The surface covered by this nanobody was a patchwork of helix, strand and loop, with small hydrophobic side chains lying among charged ones. It belonged to an SRPBCC family protein from Microbacterium.

Target sequence: MNTYRAERDIQADPATVASIIVNIGELADWNPALIATRTNDRVAILDHPYSVSTRIPGRATLTYVQANADRIVWRLEAGGSVETGEWDLYPRGRETRVVHTMTHGGALFTLMQRAMAPVPTWRLDRLQQRAEARASSTGIS

Starting nanobody: QVQLQESGGGLVQPGGSLRLSCAASGSISDIDKIGWYRQPPGKQREWVATIFRGGFMLYADSVKGRFAISRDNAKNTVYLQMNDLKPEDTAVYYCNARSRRTGSWGQGTQVTVSS

Predicted structure:
């Protein structure tokens, strides 16, 4: 079991940040682990296994298993391996501290661990860019 | 684009309660998120609470445990129940509805908490 963690202070309120994370329809636009999500849903349905495409051959699903208060959690299953993606949101005045924890299980993800280590940082880079662009357009931050 | 109108503001003593309403001109069932923001005197507008279409809710730390956001899709209305009000809650309260790249703001309702 391999765990990867990164954090970032994002100049947007928690609602703006959360809206990007739960937007399963656009998730592949900023999550480098995904090629496509095969849905136009802008707010993911809890416990619904969405079909997704990754660089791993075969069927993959992504399911949001928690989305409340300060925490969003998804489970990505691909190639017999699993990722648990955790997003913890901490309000900090006019910004949000985001902690992303990616936990991998299964043989395939163990073989890929060098390639996976920077993924939380890449996700946070892209999440920050999208969230801060939206916050600028609303005039809140 | 939906039009929003806030109501329910007023003058209240510390420890009191108010319920704000955000009435929409059309259906809110397909709107991705609806939130409350406030602008205290002489300060920038700040986020208060948000309810998403999926039903989950987020709160700013300053109001957590005292405020409750809810929605009634049949009435096209979002509510903010404000309990244990404090002088620092004094502000103009705005609601905001946002889907995709579009959003709407209401005109605001004044809340004044004064001893």
């Amino acid at each position: 079991m391999n765990t990867y963690r990164a954090e970032r202070d994002i100049q947007a309120d928690p609602a703006t940040v959360a809206s990007i994370i739960v937007n399963i329809g656009e998730l592949a636009d900023w999550n480098p682990a995904l090629i496509a999500t095969r849905t136009n849903d802008r707010v993911a349905i809890l416990d619904h296994p969405y079909s997704v495409s990754t660089r791993i051959p075969g069927r993959a699903t992504l399911t949001y298993v928690q989305a409340n208060a300060d925490r969003i959690v998804w489970r990505l299953e691909a190639g017999g391996s699993v990722e648990t993606g955790e997003w913890d949101l901490y309000p900090r005045g006019r910004e949000t501290r985001v902690v992303h924890t990616m936990t991998h299980g299964g043989a395939l993800f163990t073989l890929m661990q060098r390639a996976m280590a920077p993924v939380p940082t890449w996700r946070l880079d892209r999440l920050q860019q999208r969230a801060e662009a939206r916050a600028s357009s609303t005039g809140i931050s | 684009q939906v039009q929003l109108q806030e109501s329910g503001g007023g003058l209240v003593q510390p420890g009191g309660s108010l319920r704000l309403s955000c009435a929409a001109s059309g259906s809110i069932s397909d709107i991705d998120k609806i939130g409350w923001y406030r602008q205290p005197p002489g300060k920038q507008r700040e986020w208060v609470a948000t309810i998403f279409r999926g039903g989950f809710m987020l709160y700013a730390d300053s109001v957590k445990g005292r405020f409750a956001i809810s929605r009634d899709n049949a009435k096209n209305t979002v509510y903010l129940q404000m309990n244990d009000l404090k002088p620092e809650d004094t502000a103009v309260y705005y609601c905001n509805a946002r889907s995709r790249r579009t959003g709407s703001w209401g005109q605001g309702t004044q809340v004044t908490v004064s001893s």

All structures and outcomes here were model-based predictions, and none was tested experimentally. Numbering runs sequentially along each chain, without an antibody scheme. Every mutation was made in the binder, on the parent sequence, meaning the best design up to that point.

## Candidate 1

In this binder, lysine in place of Arg53, histidine in place of Leu58 and serine in place of Arg100 reduced predicted binding. Both arginines had lain near the target's like-charged Arg42, while Leu58 in CDR2 had packed against target Pro14 and Ala69. Losing that hydrophobic contact may have hurt, but the variant had no reliable pose to examine.

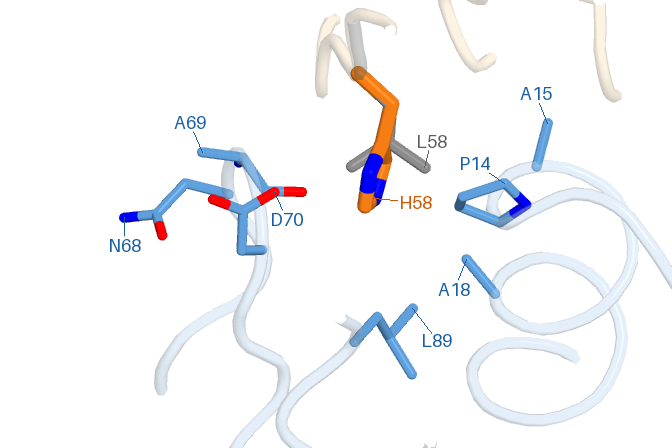
Histidine in place of Leu58, overlaid on the earlier pose near target Pro14 and Ala69, with the old side chain gray, the new one orange and target residues blue. Dashes in these pictures mark polar contacts in a single prediction; the description keeps to bonds found in a majority of the models.

## Candidate 2

Per the model, glutamate in place of Arg53 and valine in place of Phe56 probably lowered affinity. Glutamate could in principle complement target Arg42, but valine removed a ring that had rested on target Val22 and Ala67. The complex was too uncertain to assign blame.

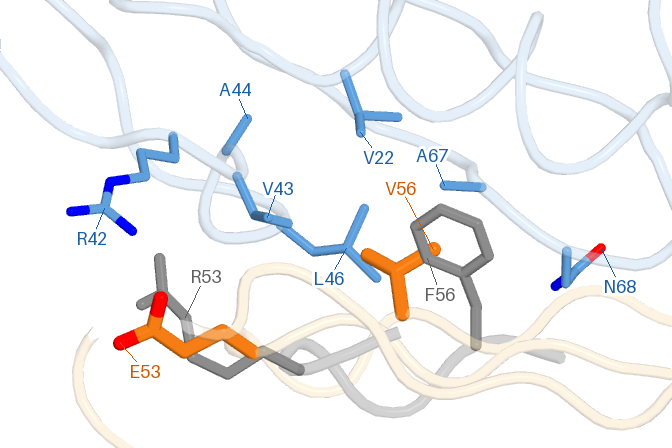
Glutamate in place of Arg53 and valine in place of Phe56, with target Val22, Arg42 and Ala67.

## Candidate 3

Edited to carry proline in place of Phe56 and aspartate in place of Tyr59, the binder was expected to bind less strongly. Tyr59 had only grazed target Pro91. Proline removed the same ring and would restrict the CDR2 backbone, either of which might explain why no dependable pose emerged.

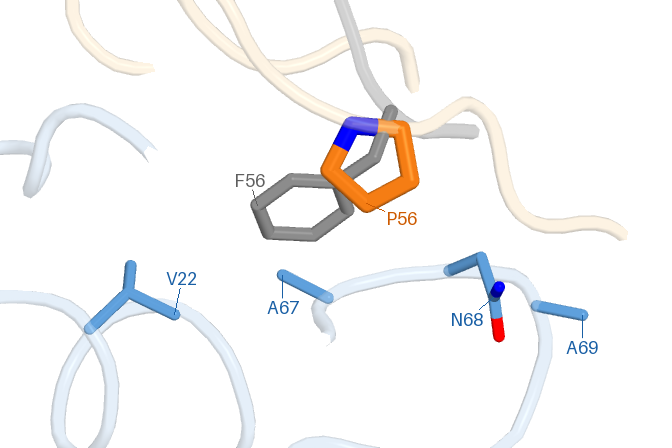
Proline in place of Phe56, overlaid on the earlier pose near target Val22 and Ala67.

## Candidate 4

With asparagine in place of Asp32, the complex was predicted to hold less tightly than the parent's. This CDR1 aspartate had packed against target Arg42 and Val43 and formed a salt bridge with the arginine. The variant could not be placed confidently, and since asparagine is similar in size but neutral, the charge probably mattered.

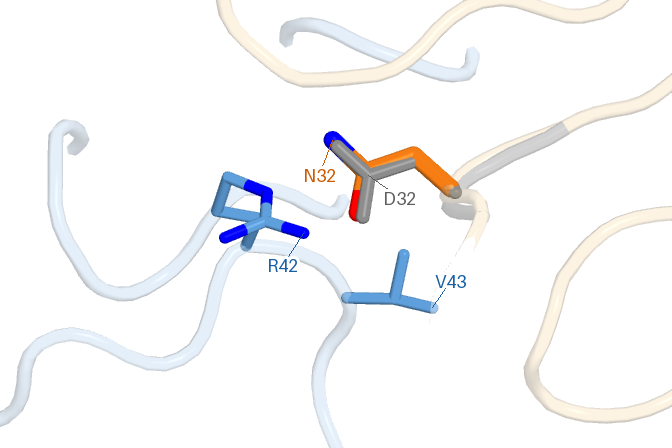
Asparagine in place of Asp32, overlaid on the earlier pose beside target Arg42 and Val43.

## Candidate 5

By the model's reckoning, arginine in place of Lys33 made a far stronger binder. Lysine had simply packed against Ser19 in a target helix. Arginine kept that contact and added a hydrogen bond, plausibly through its longer reach and additional donors. This became the parent sequence.

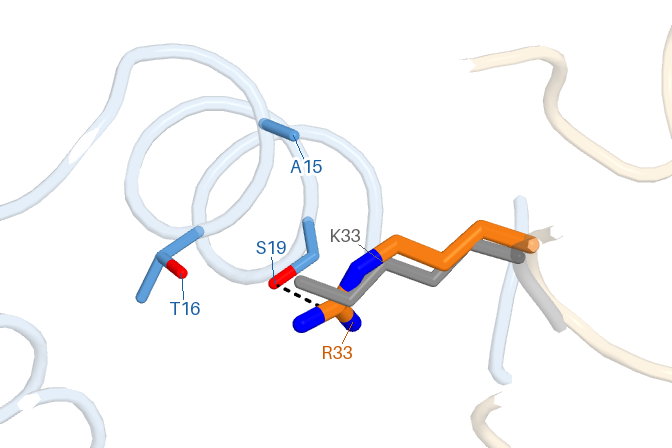
Arginine in place of Lys33, beside target Ala15, Thr16 and Ser19.

## Candidate 6

Serine in place of Arg53 and lysine in place of Arg100 boosted predicted binding, and both were carried forward. Position 53 touched the target only lightly before and after. In CDR3, Lys100 still packed against target Arg42 but without the close approach of like charges, so reduced repulsion may have helped. Binder Asp30 regained a backbone hydrogen bond to Arg42, while Arg33 traded target Ser19 for Ala15, showing that its hydrogen bond was dispensable.

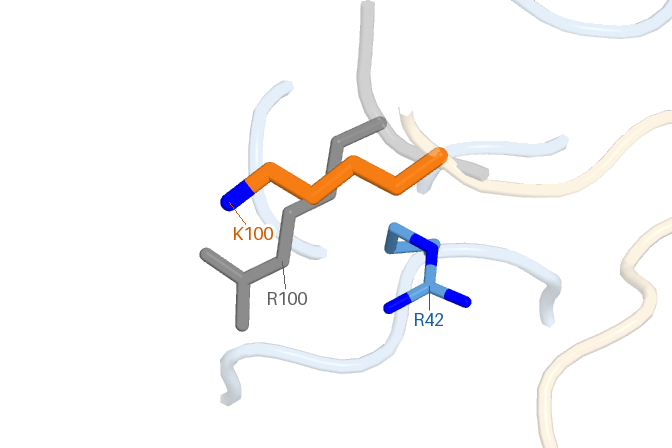
Lysine in place of Arg100, beside target Arg42.

## Candidate 7

Per the model, asparagine in place of Gly54 probably left affinity about the same. Glycine had formed a backbone-to-backbone hydrogen bond with target Leu46. Asparagine instead packed against target Val43 and hydrogen-bonded to the backbone of Ala44, apparently an even exchange. The parent sequence stayed.

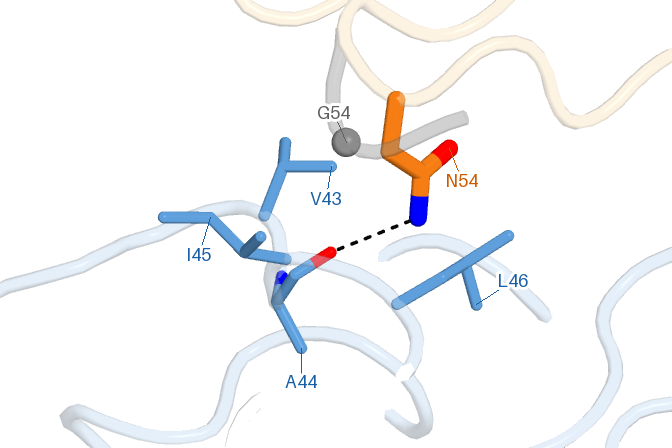
Asparagine in place of Gly54, with target Val43, Ala44 and Leu46.

## Candidate 8

Given leucine in place of Phe56 and aspartate in place of Arg101, the binder was expected to bind less strongly. Phe56 by now lay among target Val22, Val43, Ala44, Leu46, Tyr64 and Ile72. Leucine reached Ala67, Asn68 and Ile72 instead, and binder Gly54 lost its backbone hydrogen bond. Position 101 made no lasting contact in either form, although its charge reversal could still have contributed.

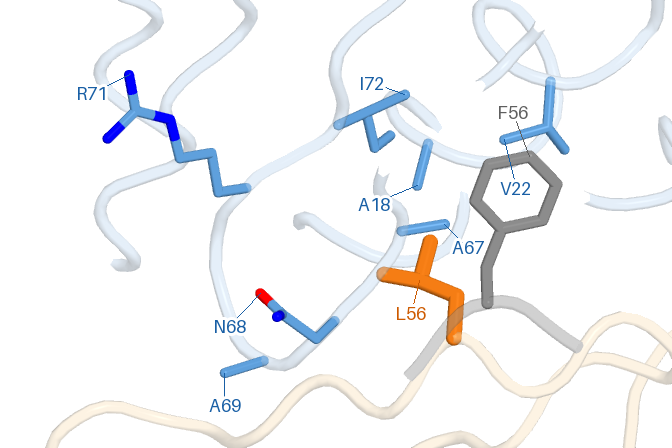
Leucine in place of Phe56, near target Ala67, Asn68 and Ile72.

## Candidate 9

With asparagine in place of Gly54, leucine in place of Phe56 and isoleucine in place of Met57, the modelled complex held more tightly, and all three entered the parent sequence. The pose shifted: Asn54 engaged target Val43 and the Ala44 backbone, while Leu56 settled on target Ala67 and Ile72. Ile57 gave up methionine's backbone hydrogen bond to target Gln66 and just brushed Asp70. Binder Trp47 and Phe52 both gained packing on target Ala15.

Asn54 had been neutral alone and Leu56 had appeared in a weaker candidate, so the gain may have come from Ile57 or from the combination.

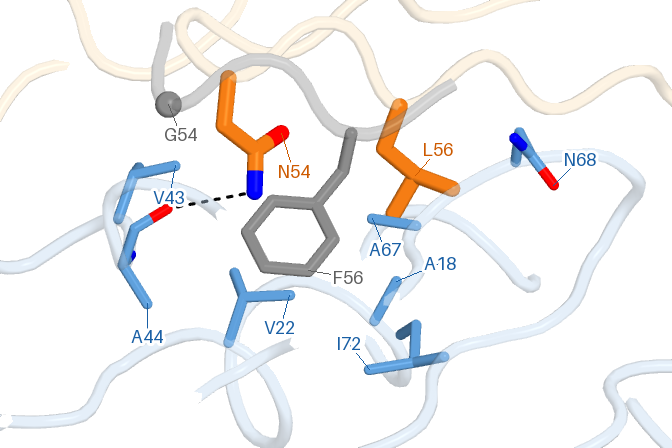
Asparagine in place of Gly54 and leucine in place of Phe56, with target Val43, Ala44, Ala67 and Ile72.

## Candidate 10

By the model's reckoning, serine in place of Asp30 and phenylalanine in place of Leu56 gave about as good a binder as the parent, which was retained. Serine lost the backbone hydrogen bond to target Arg42, while the ring added target Ala18 and Asn68 to leucine's contacts. The changes either offset each other or mattered little.

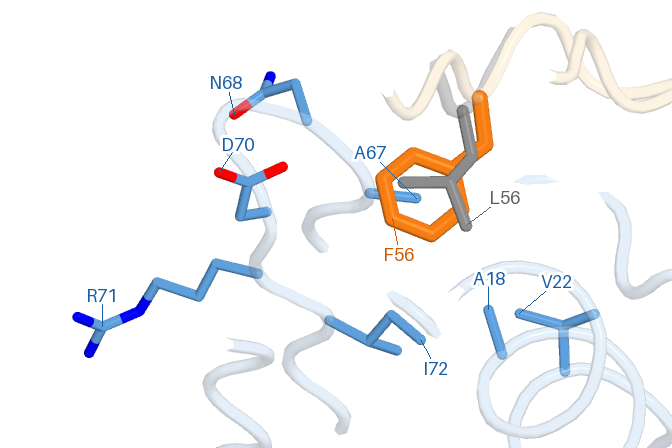
Phenylalanine in place of Leu56, among target Ala18, Ala67, Asn68 and Ile72.

## Candidate 11

In this binder, alanine in place of Ser53 and tyrosine in place of Leu56 sharply reduced predicted binding and left no trustworthy pose. Ser53 had scarcely reached target Val43. Since phenylalanine had been tolerated at 56, tyrosine's hydroxyl may have suited the nonpolar patch at target Ala67 and Ile72 poorly, though alanine could not be cleared.

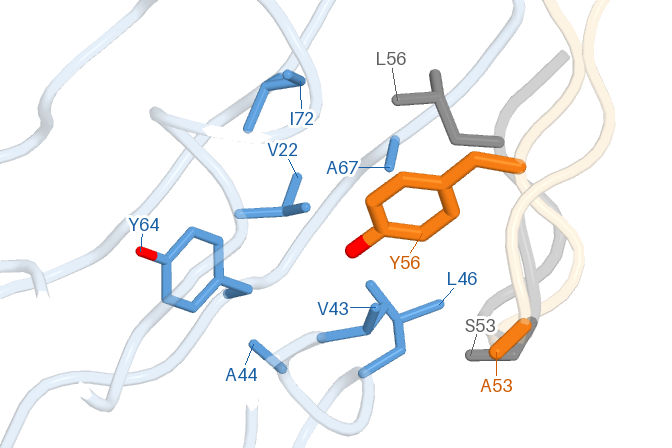
Alanine in place of Ser53 and tyrosine in place of Leu56, with target Val43, Ala67 and Ile72.

## Candidate 12

Per the model, leucine in place of Phe52 probably lowered affinity greatly. This CDR2 ring had spanned Ala15, Ala18, Ser19 and Val22 along the target helix. The variant's placement was uncertain, suggesting that a smaller, branched hydrophobe could not replace the broad aromatic face.

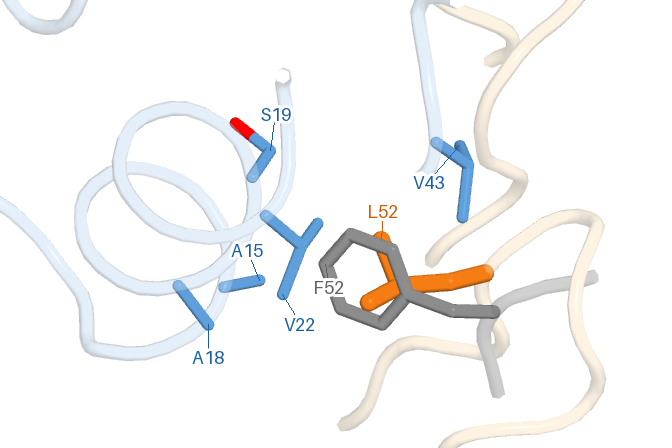
Leucine in place of Phe52, by target Ala15, Ala18, Ser19 and Val22.

## Candidate 13

With leucine in place of Arg33 and tyrosine in place of Leu58, the binder was expected to bind far less strongly. Position 33 made only glancing contact in either form. Leu58 had packed on target Pro14 and Asp70; tyrosine reached Pro14, Ala18, Ala69 and Leu89 and hydrogen-bonded to the Asn68 backbone. Binder Leu56 lost target Ile72, but the contacts did not readily explain so large a drop.

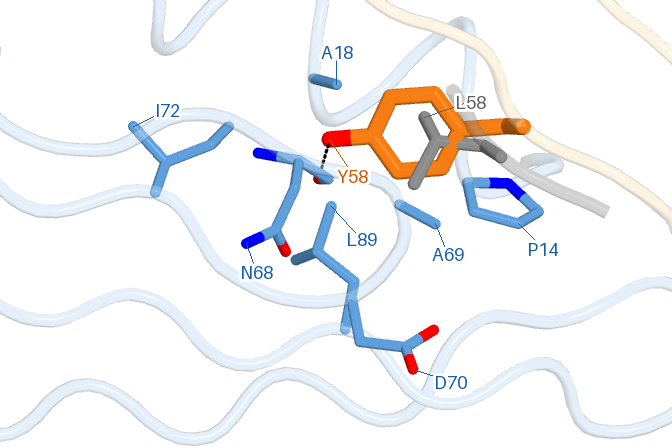
Tyrosine in place of Leu58, among target Pro14, Ala18, Asn68, Ala69 and Leu89.

## Candidate 14

The complex with aspartate in place of Phe52 and leucine in place of Ser53 was predicted to be much weaker, and its geometry remained unresolved. Leucine added bulk at a marginal contact with target Val43. Aspartate replaced the ring with a charge facing a largely nonpolar helix surface, the likelier cause given candidate 12.

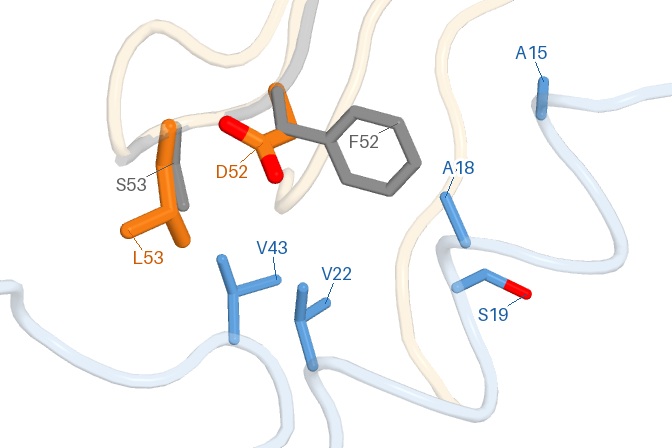
Aspartate in place of Phe52 and leucine in place of Ser53, overlaid on the earlier pose near target Ala18, Val22 and Val43.

## Candidate 15

By the model's reckoning, valine in place of Asp32 and glutamine in place of Lys100 made a weaker binder. Gln100 still packed against target Arg42, but Val32 kept only target Val43. The salt bridge disappeared, as did binder Asp30's backbone hydrogen bond. Together with candidate 4, this pointed to a need for negative charge at 32.

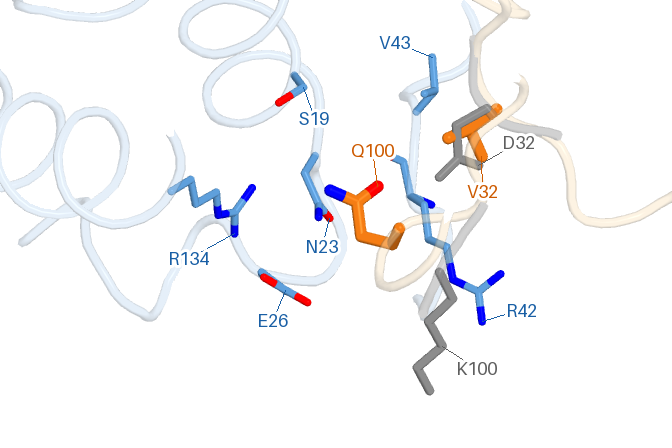
Valine in place of Asp32 and glutamine in place of Lys100, with target Arg42 and Val43.

## Candidate 16

Isoleucine in place of Thr50 greatly reduced predicted binding. This CDR2 threonine had packed against target Ala15, as had binder Trp47 and Phe52. No convincing pose remained; the larger side chain may have crowded the site, or the hydroxyl may have been needed.

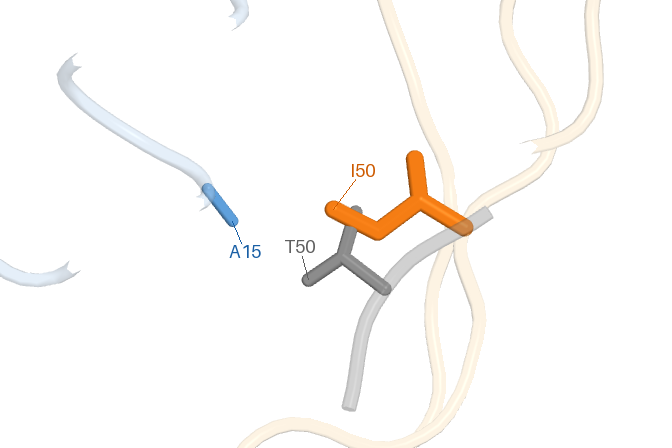
Isoleucine in place of Thr50, beside target Ala15.

## Candidate 17

Per the model, methionine in place of Asp30 probably made little difference to affinity, and the parent sequence was kept. The backbone hydrogen bond to target Arg42 vanished and methionine found no stable partner. As with serine earlier, that bond appeared expendable.

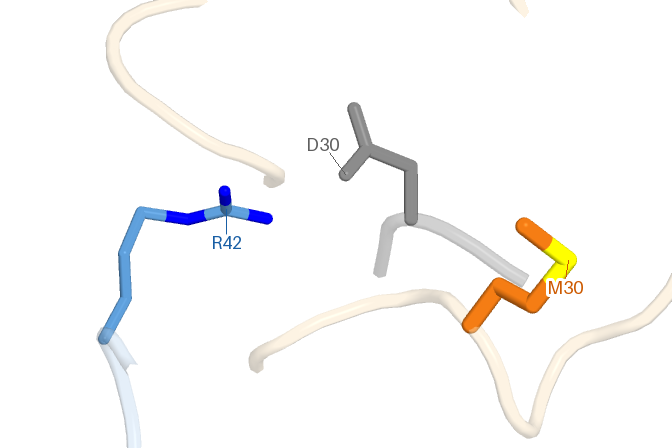
Methionine in place of Asp30, near target Arg42.

## What the target wanted

The best design was candidate 9, which carried Arg33, Ser53, Asn54, Leu56, Ile57 and Lys100. It had a confidently modelled interface and was predicted to bind far better than the starting nanobody.

Final sequence: QVQLQESGGGLVQPGGSLRLSCAASGSISDIDRIGWYRQPPGKQREWVATIFSNGLILYADSVKGRFAISRDNAKNTVYLQMNDLKPEDTAVYYCNARSKRTGSWGQGTQVTVSS

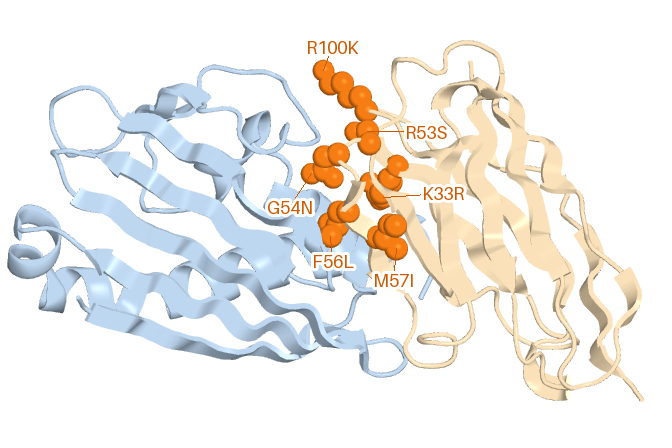
The final complex, with the target pale blue, the binder pale orange and side chains differing from the start as orange spheres.

The predictions favored aromatic Phe52 and compact Thr50 against the target helix, and acidic Asp32 opposite target Arg42. They favored arginine over lysine at binder position 33, despite its light final contact, and leucine or phenylalanine at 56 against target Ala67 and Ile72. Ser53, Asn54, Ile57 and Lys100 were favored only in combinations, while position 30 was permissive. Binder Leu58 covered target Pro14, and the framework contributed Trp47 on target Asp13 to Ala15 and a salt bridge from Lys64 to target Asp70.

The predictions argued against neutralizing position 32, removing the ring at 52 or putting isoleucine at 50. Less certainly, because other mutations came with them, they disfavored tyrosine at 56 or 58 and arginines crowding target Arg42.